# Shaping a minibinder against arsenate reductase

The target was arsenate reductase from Streptomyces scopuliridis, an enzyme of a family that reduces arsenate to arsenite. The site of interest comprised one face of a helix, the loop leading into it and neighbouring strands.

Target sequence: MEIWINPACSKCTSALSVLDAEGAEYTVRRYLQDPPTVAELEELLTRLGLEPWDIARTGEIAATDLGLHTWSREASDRTRWITALAEHPSLIQRPIITADDGTAVVARTDAAIRSVLSPTPESDPA

The starting design was a helical minibinder of 65 residues: MSPELERRYNAVVERYRRLYERGFHDAALYMEALIEALRKGDVRAFERRLEIFEYIIEAIEEMAN

Here is the predicted structure of the unmutated complex.
């Protein structure tokens, strides 16, 4: 299990506290100092089941400077969005947890955080 | 607790206190998790949480400057 954190973000420190309380074993990705590549982001988005604009923090200064809110959210612009996230990692929504089974979540709620602690169908009865 | 872990803990708590006095309170929740491990005598958890707390403090210091 790996968690992508901005340690100055309360959602990130809350997620860490939940993982620690549950005894989870994880590594920390310092994504602001060690930014993901375009290839890493593509794989991450596949695991999340999301598009790059779903994980872009449009309130950031970099988003304003790029005019990100004016960009098309169509397949033709998908690579443009991913490139922007790789070049401006502050745009990436956090925290992100990637589980060993290949699933991933944007871990901003207690439910999302806990979903990676029990990622099997057995913890989500239909 | 080893003397090395104790020195690291005392150093990072002093850095946290300085940030707290400047109005940077965001690390307070994780400080509670660090103290919990210390109180329980769980050395492995304490060392892991201490590493994370050091990273939290470093990042807040960078943002505050």
């Amino acid at each position: 299990m790996e968690i992508w954190i901005n340690p100055a973000c309360s959602k990130c420190t809350s997620a860490l506290s939940v993982l620690d309380a549950e005894g989870a074993e994880y590594t920390v990705r310092r994504y602001l100092q060690d930014p993901p590549t375009v290839a890493e982001l593509e794989e991450l988005l596949t695991r999340l089941g999301l598009e790059p604009w779903d994980i872009a923090r449009t309130g950031e200064i970099a988003a304003t400077d790029l005019g990100l809110h004016t960009w098309s959210r169509e397949a033709s612009d998908r690579t443009r969005w991913i490139t922007a996230l790789a070049e401006h990692p502050s745009l990436i929504q956090r925290p992100i947890i990637t589980a060993d089974d290949g699933t991933a979540v944007v871990a901003r709620t207690d439910a999302a955080i806990r979903s990676v602690l029990s990622p099997t169908p057995e913890s989500d009865p239909a | 607790m080893s003397p090395e872990l104790e020195r690291r803990y005392n150093a990072v708590v002093e850095r946290y206190r300085r940030l707290y006095e400047r109005g940077f309170h965001d690390a307070a929740l994780y400080m509670e998790a660090l103290i919990e491990a210390l109180r329980k005598g769980d050395v492995r958890a304490f060392e892991r949480r201490l590493e994370i707390f050091e990273y939290i403090i470093e990042a807040i210091e960078e943002m505050a400057n």

All structures here were computed rather than measured, and every verdict on binding is a prediction drawn from scoring a modelled interface. Each mutant was built from the best sequence so far, called the working design, and compared with it. Residues belong to the binder unless marked as the target's.

## The binding face of helices 2 and 3

The first mutant combined Asp26 to Ala, Leu29 to Ser, Tyr55 to Trp and Ile60 to Val, and it ranked far better than the start, which had no reliable placement on the target. On binder helix 2, the backbone of Ala26 hydrogen-bonded to target Thr13, while Ser29 bonded to target Ser14 and, through its backbone, to target Ser17. On helix 3, Trp55 lay against target Ile5, Pro7, Val28 and Arg30, a largely nonpolar patch suited to a broad ring, and Val60 touched target Ala8. No single mutation could be credited, and all four entered the working design.

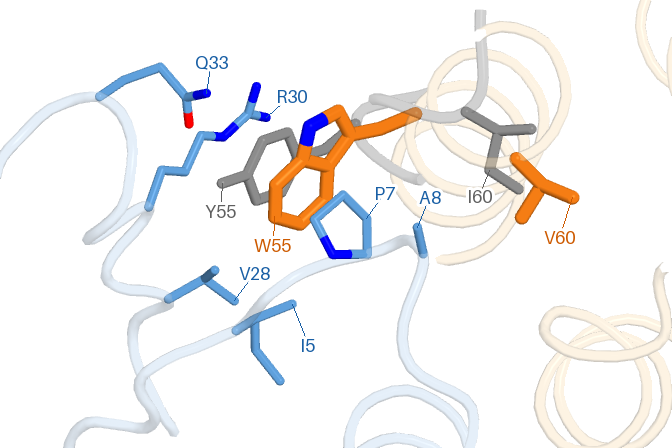
Tyr55 to Trp and Ile60 to Val, with old side chains gray, new ones orange and target residues, including Ile5, Pro7, Ala8, Val28 and Arg30, blue. Dashes in these pictures mark polar contacts in a single prediction; the description keeps to bonds found in a majority of the models.

Ala27 to Ser, Arg48 to Gln, Arg49 to Met and Ala59 to Asp together ranked far worse, and no trustworthy complex emerged. Arg48 had bonded to the backbone of target Tyr26, Arg49 had formed a salt bridge with target Asp20, and Ala59 had rested on target Pro7. Removing the arginines or pressing a carboxylate against proline could each have hurt.

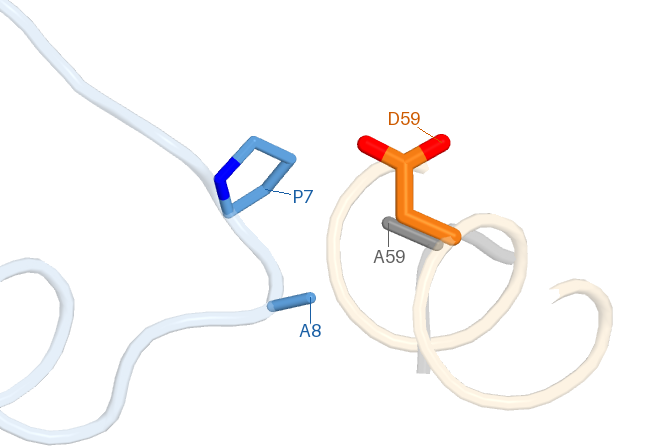
Ala59 to Asp near target Pro7 and Ala8, with the mutant overlaid on the working design's pose.

Pairing Ala33 to Tyr with Trp55 to Glu was predicted to diminish binding greatly. The binder's position became uncertain. Ala33 had sat against target Ser17, where tyrosine may have been too bulky, and glutamate was an unlikely substitute for tryptophan on a nonpolar patch.

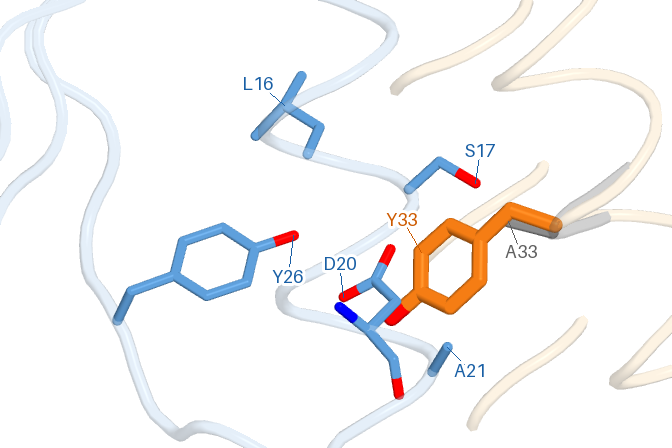
Ala33 to Tyr, overlaid on the working design's pose, near target Leu16, Ser17, Asp20 and Ala21.

## Helix 3 along the target's loop and strands

Val60 to Asn, made alone, ranked better and was carried forward. Valine had simply leaned on target Ala8, whereas the asparagine amide hydrogen-bonded to the backbone of target Pro7. Ser29 also gained a bond to the backbone of target Ser14. An exposed loop carbonyl offers a partner for a hydrogen-bond donor, which probably explained the preference.

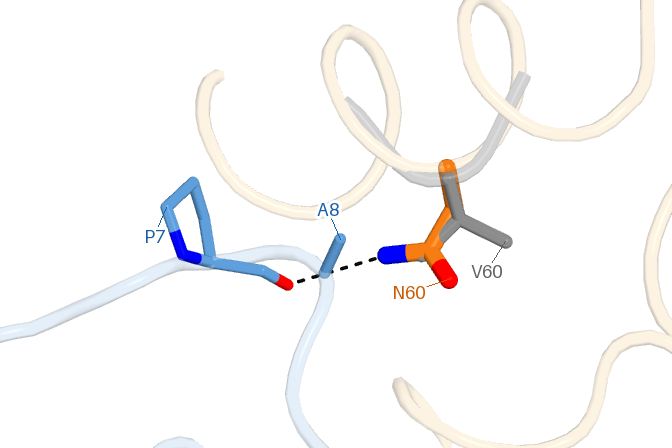
Val60 to Asn beside target Pro7 and Ala8.

With Arg48 to Phe and Arg49 to Lys, the modelled interaction got much weaker. Phenylalanine still touched target Tyr26 but could not bond to its backbone. Lysine kept the salt bridge to target Asp20 without arginine's packing or backbone hydrogen bond, and Ser29 lost its bonds to target Ser14. Retaining a charge pair was apparently not enough to replace both arginines.

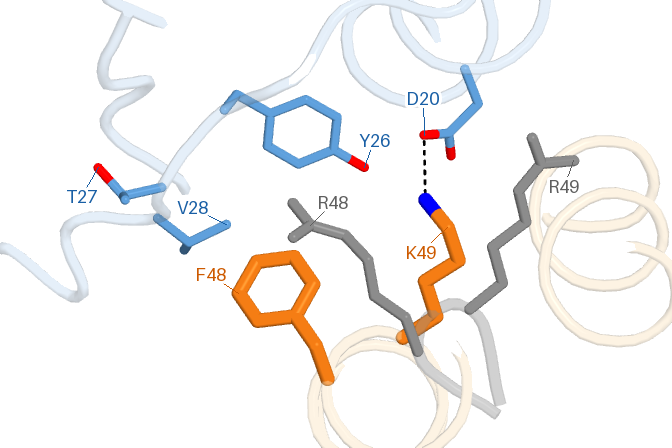
Arg48 to Phe and Arg49 to Lys, with target Asp20, Tyr26, Thr27 and Val28.

Ala59 to Leu was far inferior by the score. Alanine's methyl group had fitted against target Pro7, but with leucine the binder could not be placed with confidence. The surfaces probably approached too closely here for a larger side chain, even a hydrophobic one.

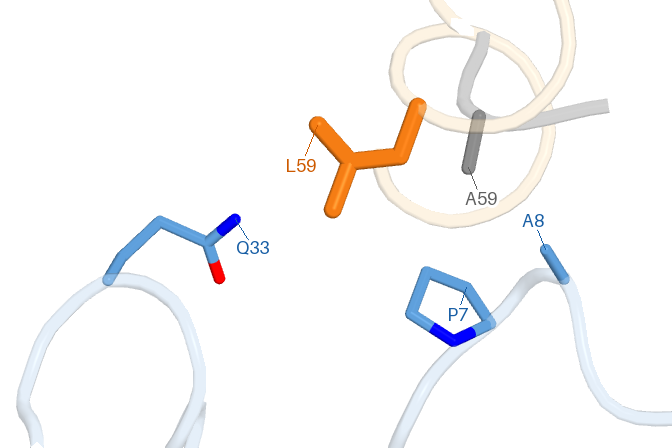
Ala59 to Leu near target Pro7, Ala8 and Gln33.

Trp55 to Glu, now on its own, ranked far lower. Glutamate made no lasting contact where the indole had covered target Ile5, Pro7, Val28 and Arg30, and Ile56 came away from target Pro7. New contacts elsewhere with target Ala8 and Cys9 did not compensate, suggesting that the ring served as an anchor.

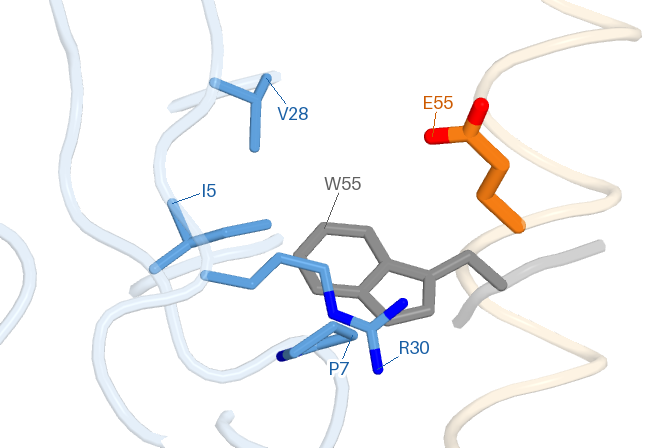
Trp55 to Glu, with target Ile5, Pro7, Val28 and Arg30.

## Contacts with the target's helix and the positions around them

Changing Tyr30 to His made the modelled interaction much weaker. Tyrosine had stretched across target Leu16, Ser17 and Asp20 and hydrogen-bonded to that aspartate. The binder shifted, and histidine instead bonded to target Thr13 and the backbone of target Pro7. The shorter ring presumably could not supply the same packing and reach, and new hydrogen bonds were no guarantee of a better interface.

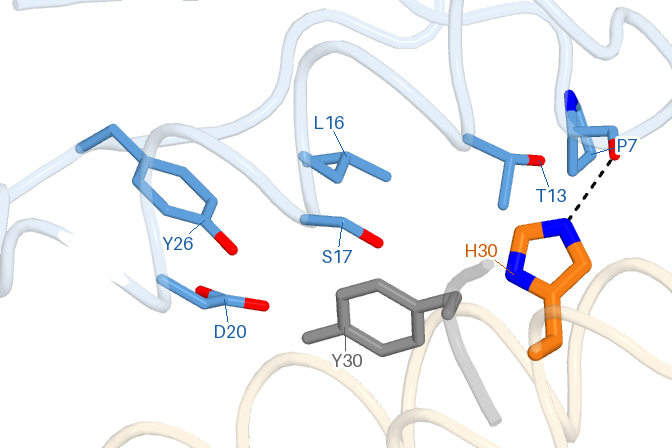
Tyr30 to His among target Pro7, Thr13, Leu16, Ser17 and Asp20.

Glu4 to Tyr with Ile52 to Leu was predicted to boost binding, and both joined the working design. Position 4, on helix 1, had no persistent target contact before or after. Ile52 had grazed target Leu16 and Tyr26, and Leu52 was just as lightly engaged with target Tyr26 and Val28. These contacts did not explain the gain.

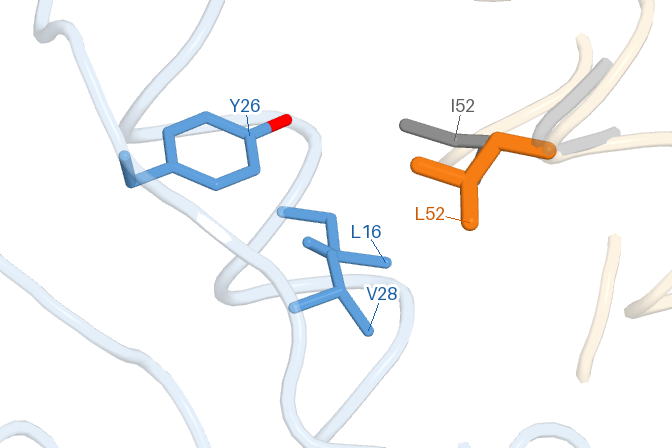
Ile52 to Leu near target Leu16, Tyr26 and Val28.

A mutant carrying Ala26 to Ile, Tyr30 to Phe, Arg48 to Thr and Ile56 to Ala ranked far worse and lacked a dependable binding orientation. In the working design, Arg48 now formed a salt bridge with target Asp20 and a hydrogen bond with target Tyr26, while Ile56 covered target Pro7 and Thr13. Shortening both, deleting the Tyr30 hydroxyl and adding bulk near target Ser10 were all plausible causes.

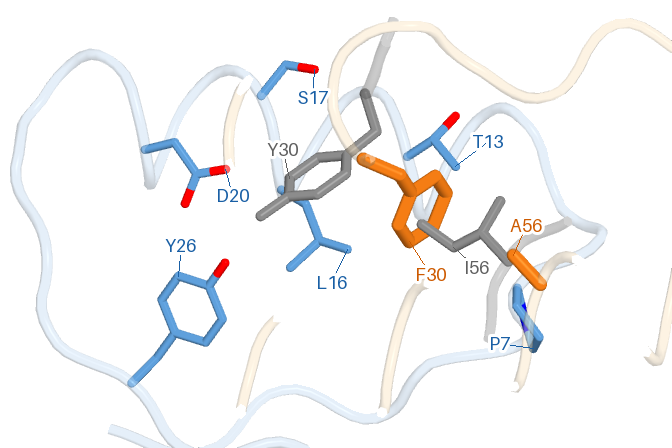
Tyr30 to Phe and Ile56 to Ala, with target Pro7, Thr13, Leu16, Ser17 and Asp20.

The combination of Tyr30 to Trp, Ala33 to Glu, Arg49 to Leu and Met63 to Ile was predicted to diminish binding sharply. No convincing complex was found. The mutations removed polar partners of target Asp20 and put a negative charge nearby, which may have repelled it. They also replaced the methionine that had rested on target Ala8.

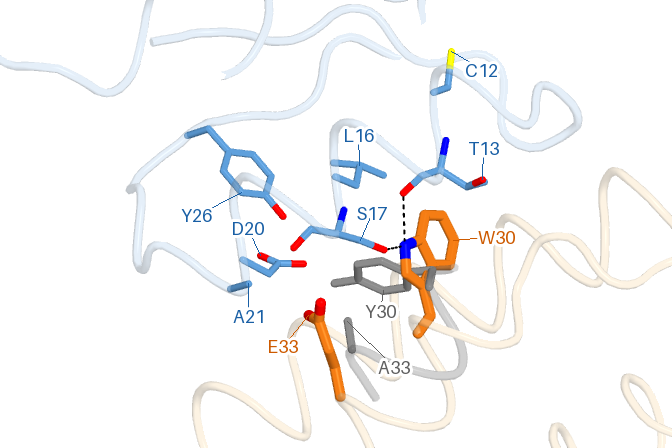
Tyr30 to Trp and Ala33 to Glu near target Thr13, Leu16, Ser17, Asp20 and Ala21.

Leu38 to Lys ranked far lower. Neither residue made steady contact with the target, yet Ser29 lost its bond to target Ser14, and Tyr30 and Ala33 both left target Ser17. The effect seemed indirect: a charge replacing leucine may have disturbed the packing that positioned helix 2 within the binder.

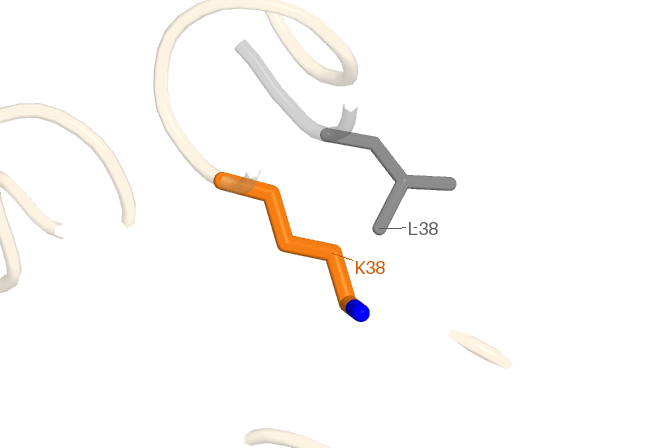
Leu38 to Lys, with no target residue near enough to be drawn.

Together, Ala26 to Gly, Tyr30 to Gln, Arg49 to Gln and Met63 to Ala were far inferior by the score. Gly26 kept the backbone bond to target Thr13 but no longer touched target Ser10. Gln30 bonded to the backbone of target Thr13 in place of tyrosine's broad contact, Gln49 only brushed target Asp20 and Tyr26, and Ala63 fell short of target Ala8. The combined loss of packing and charge pairing probably outweighed the new hydrogen bonding.

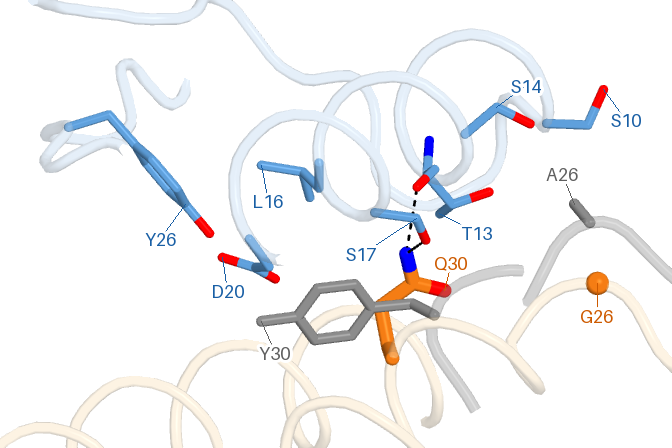
Tyr30 to Gln and Ala26 to Gly, with target Ser10, Thr13, Leu16, Ser17 and Asp20.

When Tyr30 to Arg, Ala33 to Leu, Arg49 to Lys and Leu52 to Lys were combined, the mutant ranked far worse and had no well-defined position on the target. Extra positive charge near target Asp20 did not rescue it. Losing the tyrosine ring, crowding target Ser17 or placing lysine beside target Tyr26 and Val28 might each have contributed.

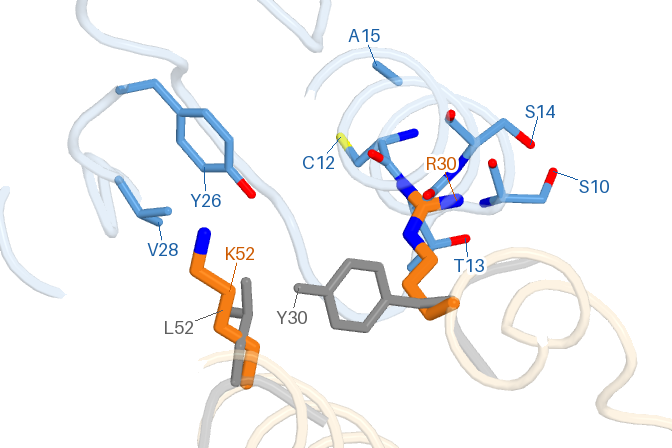
Tyr30 to Arg and Leu52 to Lys, overlaid on the working design's pose, with target Ser10, Thr13, Ser14, Tyr26 and Val28.

Met31 to Leu with Ala33 to Val ranked about the same, so neither was kept. Position 31 had no regular target contact in either form. Valine extended alanine's contact with target Ser17 to target Asp20 and Ala21, and Ala59 reached target Ala8, but Ser29 lost its side-chain bond to target Ser14. Gains and losses may have cancelled.

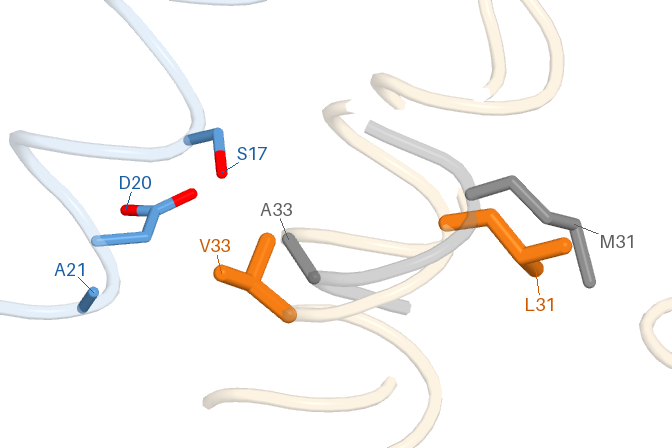
Ala33 to Val and Met31 to Leu, with target Ser17, Asp20 and Ala21.

Ala33 to Val alone left predicted binding essentially unchanged and was not adopted. Valine touched target Asp20 as well as target Ser17, while the Ser29 bond to target Ser14 and the Arg49 salt bridge disappeared. Neither polar contact therefore seemed indispensable, at least with valine adding packing nearby.

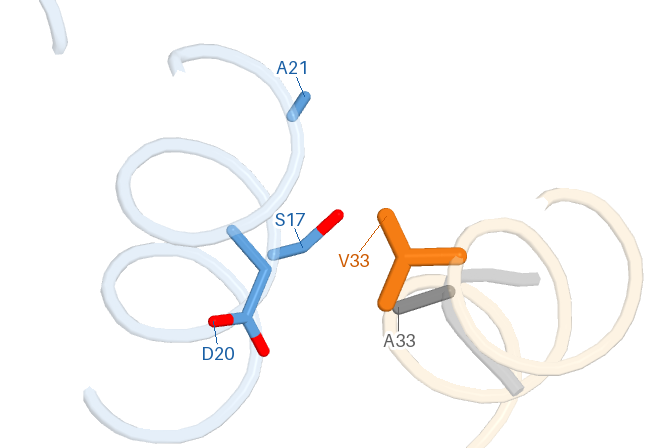
Ala33 to Val beside target Ser17, Asp20 and Ala21.

The set of Ala26 to Leu, Ala27 to Gly, Tyr30 to Arg and Ile56 to Glu ranked far lower, leaving the binder's placement unresolved. It added bulk near target Ser10, took the aromatic ring off the target's helix and put a charge where isoleucine had met target Pro7 and Thr13. Glycine may also have loosened helix 2, though these effects could not be separated.

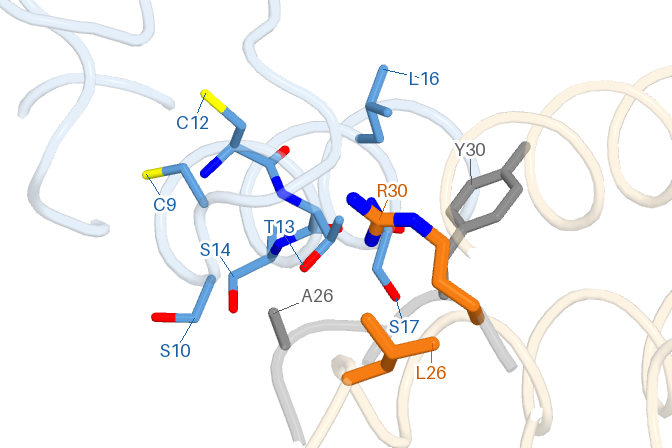
Tyr30 to Arg and Ala26 to Leu, overlaid on the working design's pose, near target Ser10, Thr13, Ser14, Leu16 and Ser17.

Ala33 to Val with Ala59 to Gly scored roughly level with the working design, which stayed as it was. Valine again reached target Ser17 and Asp20, while Tyr30 slipped off that serine. Glycine only skimmed target Pro7 and Ala8, where alanine had sat against the proline. Set beside the leucine result, this suggested that smallness mattered more at position 59 than the methyl contact.

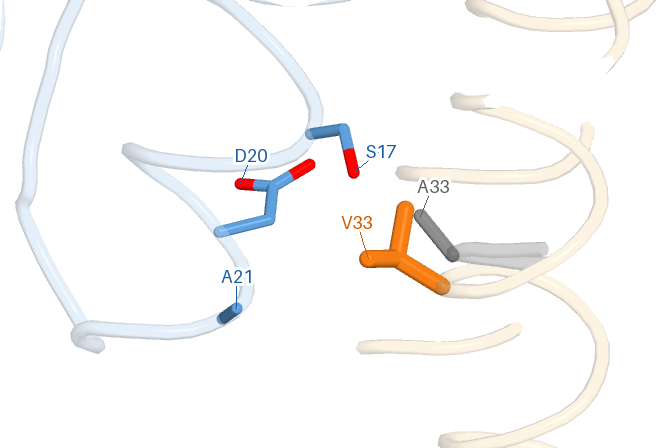
Ala33 to Val, shown with target Ser17, Asp20 and Ala21.

## The interface as a whole

The best design was the mutant that added Glu4 to Tyr and Ile52 to Leu to the previously retained Ala26, Ser29, Trp55 and Asn60. It ranked far better than the start, and its interface was predicted with confidence.

Final sequence: MSPYLERRYNAVVERYRRLYERGFHAAASYMEALIEALRKGDVRAFERRLELFEWIIEANEEMAN

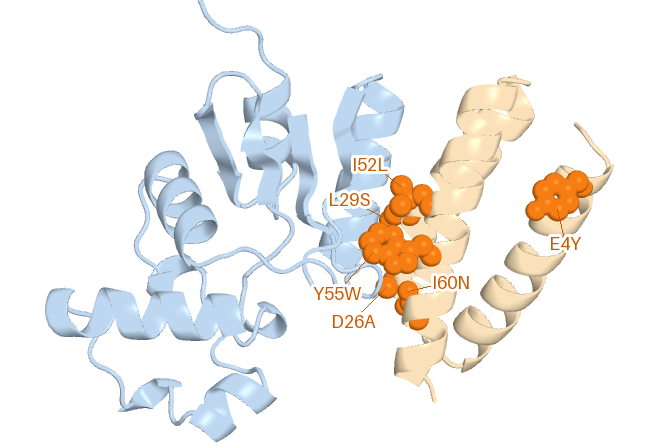
The final complex, with the target pale blue, the binder pale orange and side chains that differ from the start as orange spheres.

The predictions favored a binder anchored by aromatic residues: tryptophan at position 55 over target Ile5, Pro7, Val28 and Arg30, and tyrosine at position 30 lying along the target's helix and bonding to target Asp20. Beside target Pro7, they favored a very small residue at 59 and a hydrogen-bonding asparagine at 60. Single mutations supported each of these preferences.

Evidence from combined mutations, and thus less certain, favored arginines at 48 and 49 near target Asp20 and Tyr26, nonpolar side chains at 56 and 63, and small residues at 26 and 29. Position 33 accepted alanine or valine. The predictions argued against trading the aromatic anchors for smaller polar residues, enlarging position 59, or placing charge on the nonpolar patch. They also disfavored lysine in place of Leu38, a residue that seemed to support the interface without touching the target.